# Mutating an antibody Fv against a DUF2795 domain-containing protein

The target is a DUF2795 domain-containing protein from Burkholderiaceae.

Target sequence (residues cited without a prefix): MTASDIPGESIDLQIADLLSEVKFPTNKDALVDAAREAGASNEVLAMLDSMPEQDYVDIESVTRLIGGNYGPGLGI

Starting Fv (heavy chain H: and light chain L:, each numbered sequentially): VH: QVQLQESGPGLVAPSQSLSITCTVSGFKLTRYDINWVRQPPGKGLEWLGMILKDGDTSYNSALKSRLSISKDNSKSQVFLKMNSLHTDDTARYYCARELLKLLTYWGQGTTLTVSS VL: DIVLTQSPASLSASVGETVTITCRASGNIGESLAWYQQKQGKSPQLLVYSVYKFLDGVPSRFSGSGSGTQYSLKINSLQPEDFGSYYCQHYENNRFTFGGGTKLEIK

A model of the two together, with the target as the first chain:
Amino acid sequence: MTASDIPGESIDLQIADLLSEVKFPTNKDALVDAAREAGASNEVLAMLDSMPEQDYVDIESVTRLIGGNYGPGLGI
Amino acid sequence: QVQLQESGPGLVAPSQSLSITCTVSGFKLTRYDINWVRQPPGKGLEWLGMILKDGDTSYNSALKSRLSISKDNSKSQVFLKMNSLHTDDTARYYCARELLKLLTYWGQGTTLTVSS
Amino acid sequence: DIVLTQSPASLSASVGETVTITCRASGNIGESLAWYQQKQGKSPQLLVYSVYKFLDGVPSRFSGSGSGTQYSLKINSLQPEDFGSYYCQHYENNRFTFGGGTKLEIK
């Protein structure tokens, strides 16, 4: 995990930072590849890989699915 | 690792121009938006403007006529210029890196005093 | 443009007390509201975002709440390291807006 650059960072901020080089729009496979290249943990990679197969138009479309206190699709 | 450091003239006379440089390290300016914020002595934070990773700019509407933000990606430097200085422009000036519309890394700030 | 009004501007409290500071927006801002802490002589630091989401390492005694135009940051059982200034922030249309700040001082 490369989140040490922003101490105390939540999961959605960590994902946004890992994906800072990604040009949008993009797809899930590209997001997983970019996160892996940036050094994402297996837990983060699993979260990204569990996202729907669709086009993602911006970073917020990704972090909304993952962010905060819930995993993909749980909505807590 | 991620660092931002502001440098400027310290003291400037009224009606002159300010130029402050933000030097960054640990990331590329082509990947992150940079914002400028100032804080007068004993007062609150005032956002001045930003330069996006692609080079577009946005400014505080009240100050827009006097502000210019630019950068040199190859030198890892962002520049804040302000014309027609008043004593009210006396403040500590910060640059900050943006992520998800939040200012997550800040420089230490540099103080500008506008005085005759 | 959205205006953020913080209250109180200044607050004195003792270690162990519970305090609440507020931020009022001039229009509906939804969850686009963050809080920064600035200790004396230091740069501001992000503390809370999206109203109630915390950076890792922020003590659980902090809680954020609010919706629409009315938002609060509550600090339970104040510790010496909590004294300083607090700012709310909104982002819209490539522009940042800060509240006027609340200075929290030791009594």
């Amino acid at each position: 995990m490369t989140a040490s650059d922003i101490p105390g960072e939540s999961i959605d901020l960590q994902i946004a930072d890992l994906l800072s080089e990604v040009k949008f729009p993009t797809n899930k496979d590209a997001l997983v590849d970019a996160a892996r290249e940036a050094g994402a943990s297996n837990e983060v990679l699993a979260m990204l890989d569990s996202m729907p197969e669709q086009d993602y138009v911006d970073i917020e479309s990704v972090t909304r699915l993952i962010g905060g206190n819930y995993g993909p699709g749980l909505g807590i | 690792q991620v660092q931002l450091q502001e440098s400027g003239p310290g003291l400037v006379a009224p009606s002159q121009s300010l130029s402050i440089t933000c030097t960054v390290s640990g990331f590329k300016l082509t990947r992150y938006d940079i914002n400028w914020v100032r804080q007068p002595p004993g007062k609150g934070l005032e956002w001045l403007g930003m330069i996006l990773k692609d080079g577009d700019t946005s400014y505080n509407s009240a100050l827009k006529s006097r502000l210019s933000i630019s950068k040199d990606n190859s030198k890892s430097q962002v520049f804040l210029k302000m014309n027609s200085l008043h004593t009210d422009d006396t403040a500590r000036y910060y640059c900050a890196r943006e992520l998800l519309k939040l200012l997550t890394y800040w420089g230490q700030g540099t103080t500008l005093t506008v005085s005759s | 443009d959205i205006v953020l009004t913080q209250s109180p501007a200044s607050l004195s409290a003792s270690v162990g007390e519970t305090v609440t500071i507020t931020c009022r927006a001039s229009g509906n801002i939804g969850e686009s509201l963050a809080w920064y802490q600035q200790k004396q002589g230091k740069s501001p630091q992000l503390l809370v975002y999206s109203v109630y989401k915390f950076l890792d390492g922020v003590p659980s005694r902090f809680s954020g709440s609010g919706s629409g135009t009315q938002y609060s940051l509550k600090i339970n059982s104040l510790q010496p390291e909590d004294f300083g200034s607090y700012y709310c922030q909104h982002y819209e249309n490539n522009r940042f807006t800060f509240g006027g700040g609340t200075k929290l001082e030791i009594k």

All structures and binding effects described here are computed predictions, not measurements.

## H:Y105D

H:Y105D, in CDR-H3, is predicted to weaken binding, so the starting Fv remains the working design. The tyrosine only grazes P7, and the aspartate cannot be placed reliably. So marginal a contact hardly explains the loss, though added negative charge may be unwelcome on this acidic target.

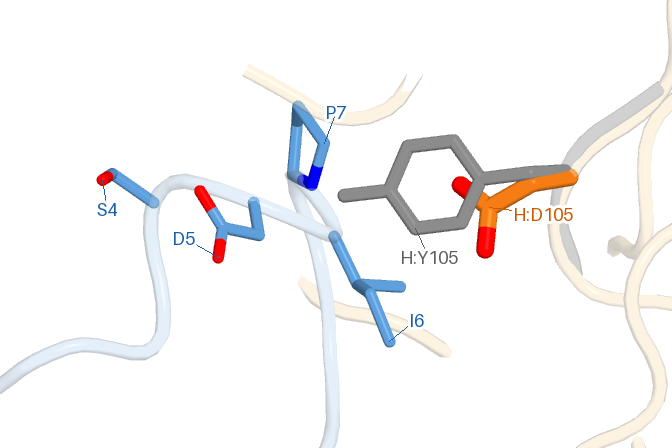
H:Y105D overlaid on the earlier pose, with the old side chain gray, the new one orange, and target residues S4, D5, I6 and P7 blue. Throughout, dashed lines are the polar contacts of just the one model drawn; the text follows the consensus of the predictions, so the two can differ.

## L:Y49I

The framework mutation L:Y49I weakens predicted binding and is dropped. The tyrosine hydrogen-bonds to S10 and D12 and lies against both, as well as L13. Isoleucine's position is uncertain, but it has no hydroxyl to make those bonds, suggesting that hydrophobic bulk alone is insufficient.

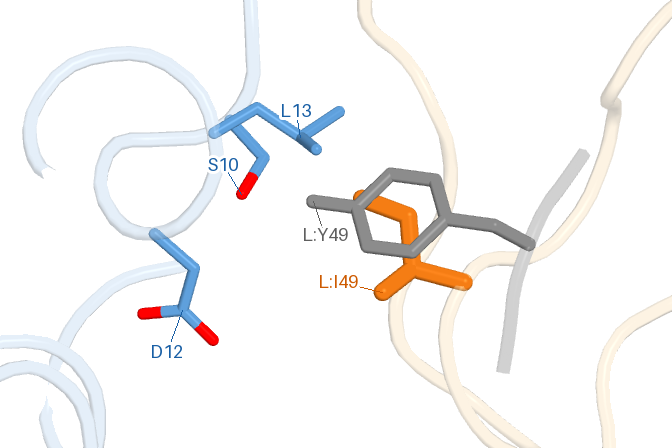
L:Y49I beside target residues S10, D12 and L13.

## L:Y49K

Lysine at the same position, L:Y49K, is also predicted to weaken binding. It could in principle pair with D12, but no dependable pose emerges. A flexible, charged chain is probably a poor substitute for a ring that covers L13 while presenting a hydroxyl to S10 and D12. The tyrosine stays.

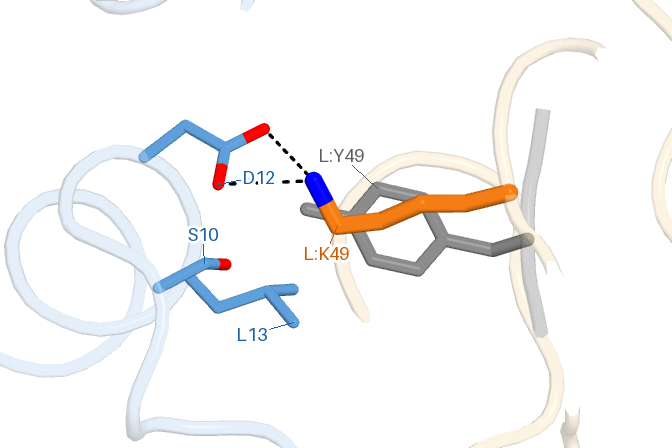
L:Y49K with S10, D12 and L13 of the target.

## H:R97M

With H:R97M in CDR-H3, predicted binding weakens sharply, and the working design keeps its arginine. That residue forms a salt bridge with D17. Methionine is long but neutral, so although the variant's geometry is unresolved, loss of the charge pair is the likely cause.

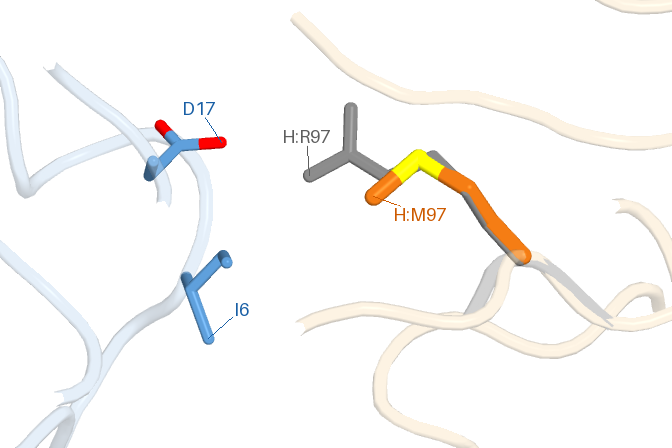
H:R97M superimposed on the earlier pose, with target residues I6 and D17.

## H:Y32R

H:Y32R, in CDR-H1, is expected to weaken binding and is set aside. The tyrosine hydrogen-bonds to D17 and rests against S20. Arginine might seem a natural partner for D17, yet it finds no convincing placement. Since H:R97 already pairs with that carboxylate, a second cation may offer less than the ring and hydroxyl do.

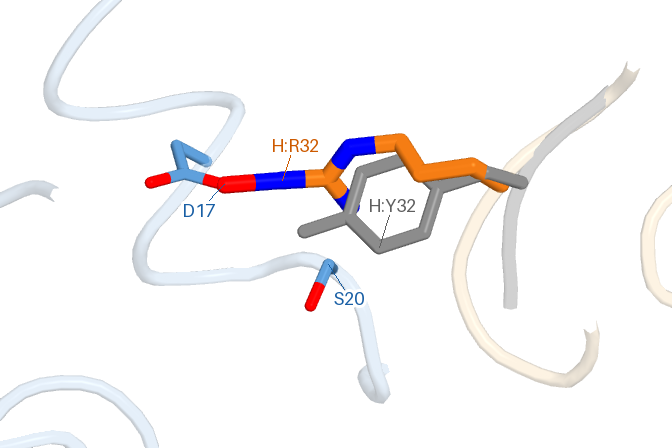
H:Y32R near target residues D17 and S20.

## H:L100H

The CDR-H3 mutation H:L100H is predicted to weaken binding greatly, so leucine is retained. It nestles among L13, A16, I59, E60 and T63, bridging two helical stretches of the target. Histidine's contacts are uncertain, but a flat, polar ring probably fits this largely nonpolar patch badly.

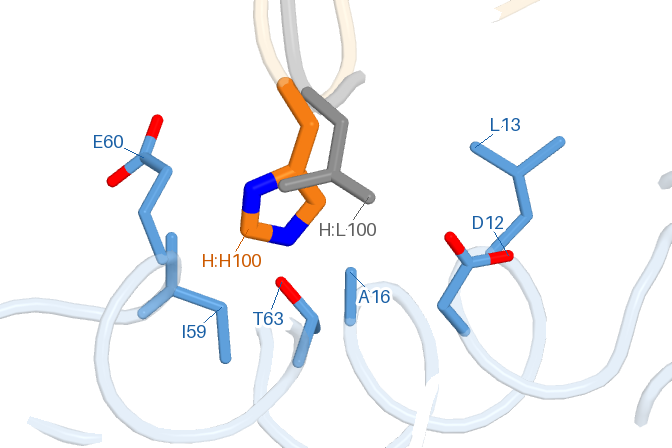
H:L100H laid onto the earlier pose, among target residues D12, L13, A16, I59, E60 and T63.

## L:F54Y

L:F54Y, in CDR-L2, is predicted to strengthen binding and enters the working design. Phenylalanine merely brushes S10, whereas tyrosine lies along N69, Y70 and G71 and makes a backbone-to-backbone hydrogen bond with N69. Its neighbours L:Y52 and L:K53 also gain packing against Y70, while L:Y49 loses its packing against S10.

The new bond does not use the added hydroxyl, so the benefit seems to come from CDR-L2 and the target's C-terminal loop settling together. Why the hydroxyl encourages this is unclear.

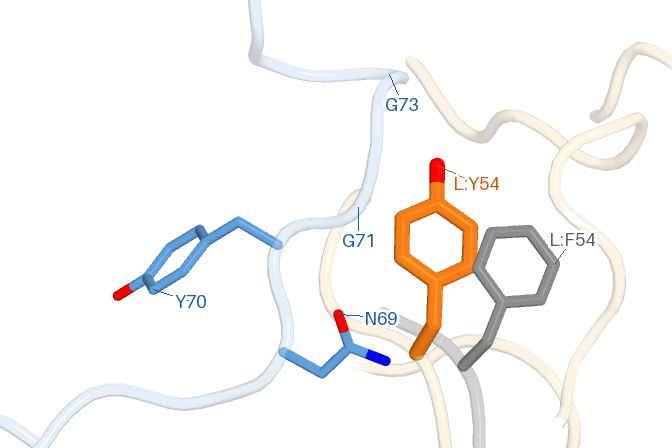
L:F54Y with target residues N69, Y70, G71 and G73.

## H:T104S

H:T104S removes a single methyl group from CDR-H3 and is predicted to weaken binding severely. The threonine has no persistent target contact and the serine variant has no trustworthy pose, so contacts do not explain the result. Threonine, which is kept, may help shape the loop.

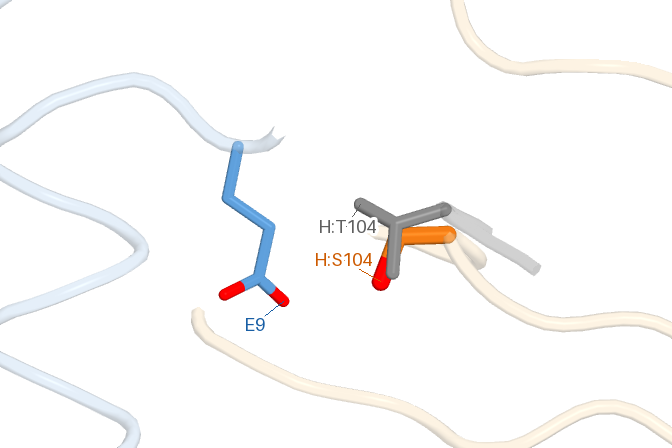
H:T104S and target residue E9.

## H:L102S + L:L55F

Together, H:L102S in CDR-H3 and L:L55F in CDR-L2 make predicted binding much weaker, and neither is kept. H:L102 only skims L13, while L:L55 sits against P7, G8 and L13. Neither replacement can be located with confidence. Serine might remove support within its loop, or phenylalanine might crowd the target, but the two effects cannot be separated.

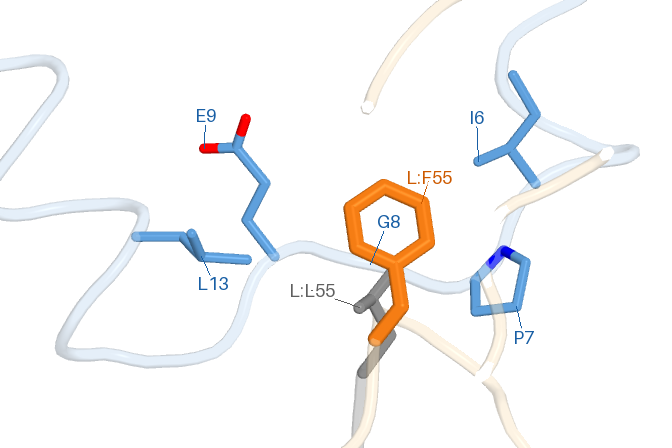
L:L55F overlaid on the earlier pose, with target residues I6, P7, G8, E9 and L13.

## L:D56F

A large weakening of binding is predicted for L:D56F in CDR-L2, leaving the working design unchanged. The aspartate contacts G8 and S10, and its backbone hydrogen-bonds to that of G8. Phenylalanine has the same backbone groups but is not reliably placed. Its bulky, nonpolar ring may prevent the two loops from approaching closely.

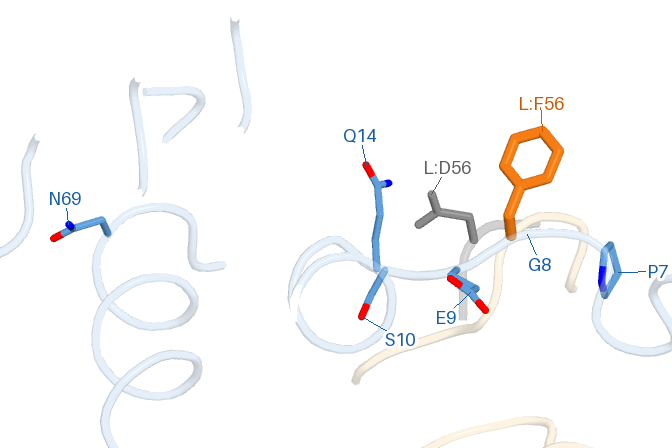
L:D56F with target residues P7, G8, E9, S10, Q14 and N69.

## H:L99N + L:D56N

Combining H:L99N in CDR-H3 with L:D56N in CDR-L2 is predicted to strengthen binding, and both are carried forward. H:L99 lies against L13, A16 and D17. Asparagine retains the L13 packing and adds hydrogen bonds to D17 and the L13 backbone.

L:N56 preserves the backbone bond with G8, exchanges packing against S10 for G75, and gains a hydrogen bond to the E9 backbone. Elsewhere, H:L100 picks up D12 and L:L55 loses L13. The new hydrogen bonds and the removal of a negative charge plausibly help, but neither mutation can be credited alone.

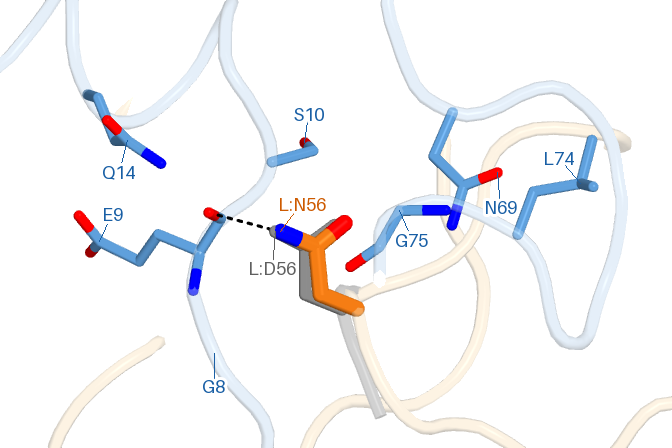
L:D56N among target residues G8, E9, S10, Q14, N69, L74 and G75.

## L:K53L + L:Y54H

The adjacent CDR-L2 mutations L:K53L + L:Y54H weaken predicted binding drastically and are discarded. L:K53 forms a salt bridge with D12 and leans on Y70, while L:Y54 hydrogen-bonds to N69 and covers Y70, G71 and P72. The variant's arrangement is uncertain. Leucine cannot make the salt bridge and histidine offers a smaller ring, so either or both could be responsible.

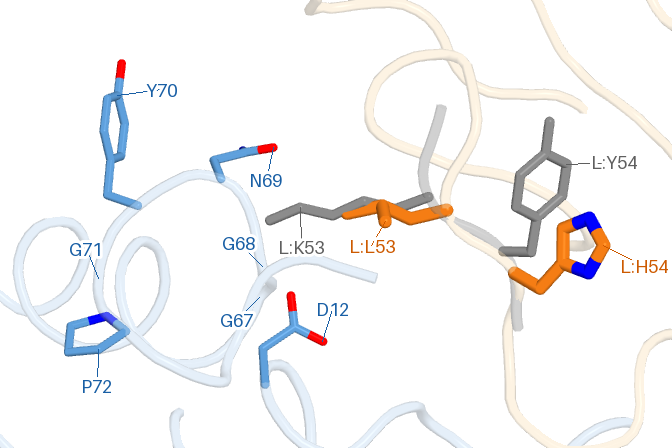
L:K53L + L:Y54H with target residues D12 and G67 through P72.

## H:R31Y + H:K101I

Binding is predicted to weaken greatly with H:R31Y in CDR-H1 plus H:K101I in CDR-H3, so the pair is rejected. H:R31 pairs with E21 and touches S20, and H:K101 pairs with E60. No clear pose results, but neither replacement can form a salt bridge. Losing two at once is a plausible cause, with each one's share unknown.

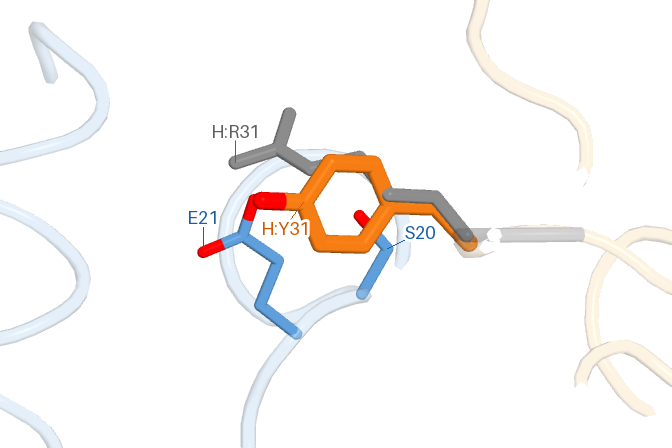
H:R31Y superimposed on the earlier pose, beside target residues S20 and E21.

## H:T104I

H:T104I, in CDR-H3, is predicted to weaken binding substantially and is not adopted. In the working design, the threonine makes only glancing contact with E9 and L13, and isoleucine's placement is unresolved. Serine keeps the hydroxyl and isoleucine the branching, yet both fare badly. The loop may need both features in a small side chain, although the target contacts do not show why.

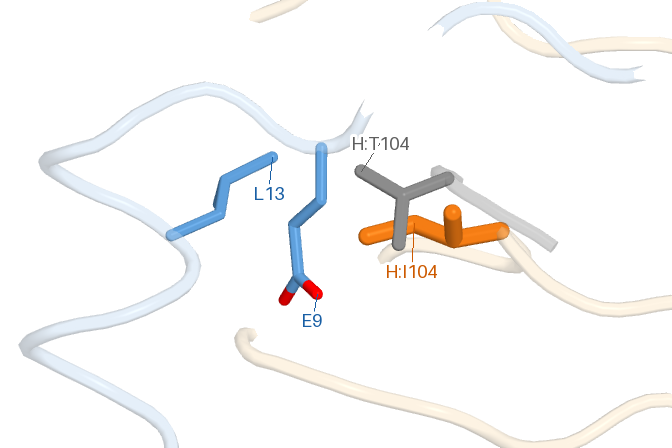
H:T104I near target residues E9 and L13.

## H:R31K + L:Y49H

The variant with H:R31K in CDR-H1 and L:Y49H in the framework is expected to bind more weakly, so the working design stands. H:K31 preserves the E21 salt bridge but gives up S20. L:H49 still hydrogen-bonds to D12, but loses the bond to S10 and the packing against D12 and L13.

The salt bridge between L:K53 and D12 also disappears, and H:L100 trades D12 for E60. A new hydrogen bond from H:T104 to E9 and restored contact between L:L55 and L13 apparently fail to compensate. The losses around D12 point toward L:Y49H, consistent with the other mutations there, though this variant does not isolate it.

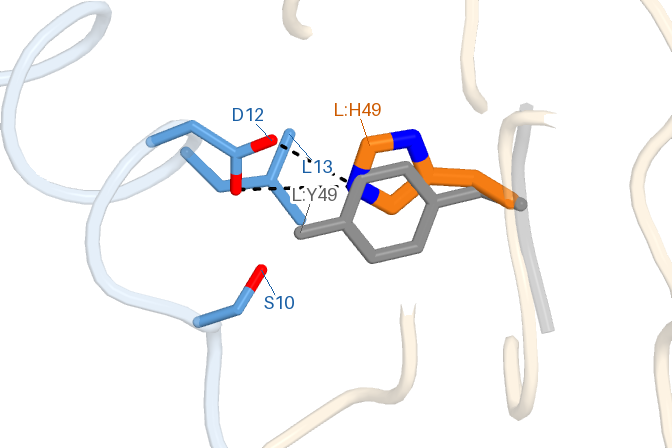
L:Y49H with target residues S10, D12 and L13.

## H:R31N

H:R31N, in CDR-H1, is predicted to strengthen binding and joins the working design. Asparagine gives up the salt bridge with E21 but still packs against S20 and E21, and nearby H:K28 now pairs with the glutamate. The shorter, neutral side chain probably makes room for that lysine, preserving both the packing and a charge pair.

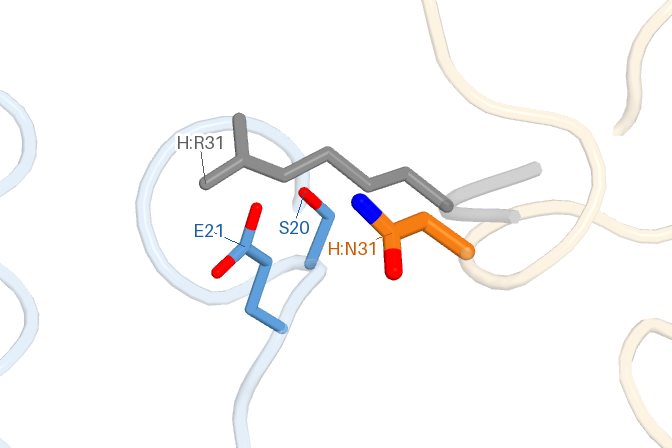
H:R31N beside target residues S20 and E21.

## The final design: H:R31N + H:L99N + L:F54Y + L:D56N

The best design overall carries these four mutations. It is predicted to bind far more strongly than the starting Fv, and its interface is modelled with confidence.

Final sequence: VH: QVQLQESGPGLVAPSQSLSITCTVSGFKLTNYDINWVRQPPGKGLEWLGMILKDGDTSYNSALKSRLSISKDNSKSQVFLKMNSLHTDDTARYYCARENLKLLTYWGQGTTLTVSS VL: DIVLTQSPASLSASVGETVTITCRASGNIGESLAWYQQKQGKSPQLLVYSVYKYLNGVPSRFSGSGSGTQYSLKINSLQPEDFGSYYCQHYENNRFTFGGGTKLEIK

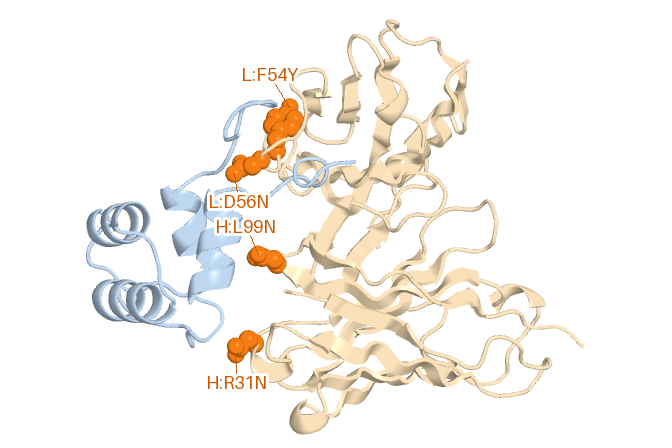
The final complex, with the target pale blue, the binder pale orange and the mutated side chains as orange spheres.

## What this target wants from a binder

The predictions favor a nonpolar anchor surrounded by partners for the target's acids. Leucine at H:100 fills the patch formed by L13, A16, I59 and T63. Around it, H:R97 pairs with D17, H:K101 with E60, L:K53 with D12 and H:K28 with E21, though of these four only H:R97 is tested alone.

Neutral polar side chains are favored between those charges. Tyrosines at H:32 and L:49 combine packing with hydrogen bonds, and tyrosine at L:54 engages the loop from N69 to P72. Compact asparagines suit H:31 and, as a pair, H:99 and L:56, where they hydrogen-bond to the target's backbone.

The predictions argue against histidine at the anchor, removing the charge at H:97, placing a bulky ring at L:56, or swapping the interface tyrosines for cations simply because an acid is nearby. They also favor keeping H:T104 and H:Y105, whose sparse target contacts understate their apparent importance.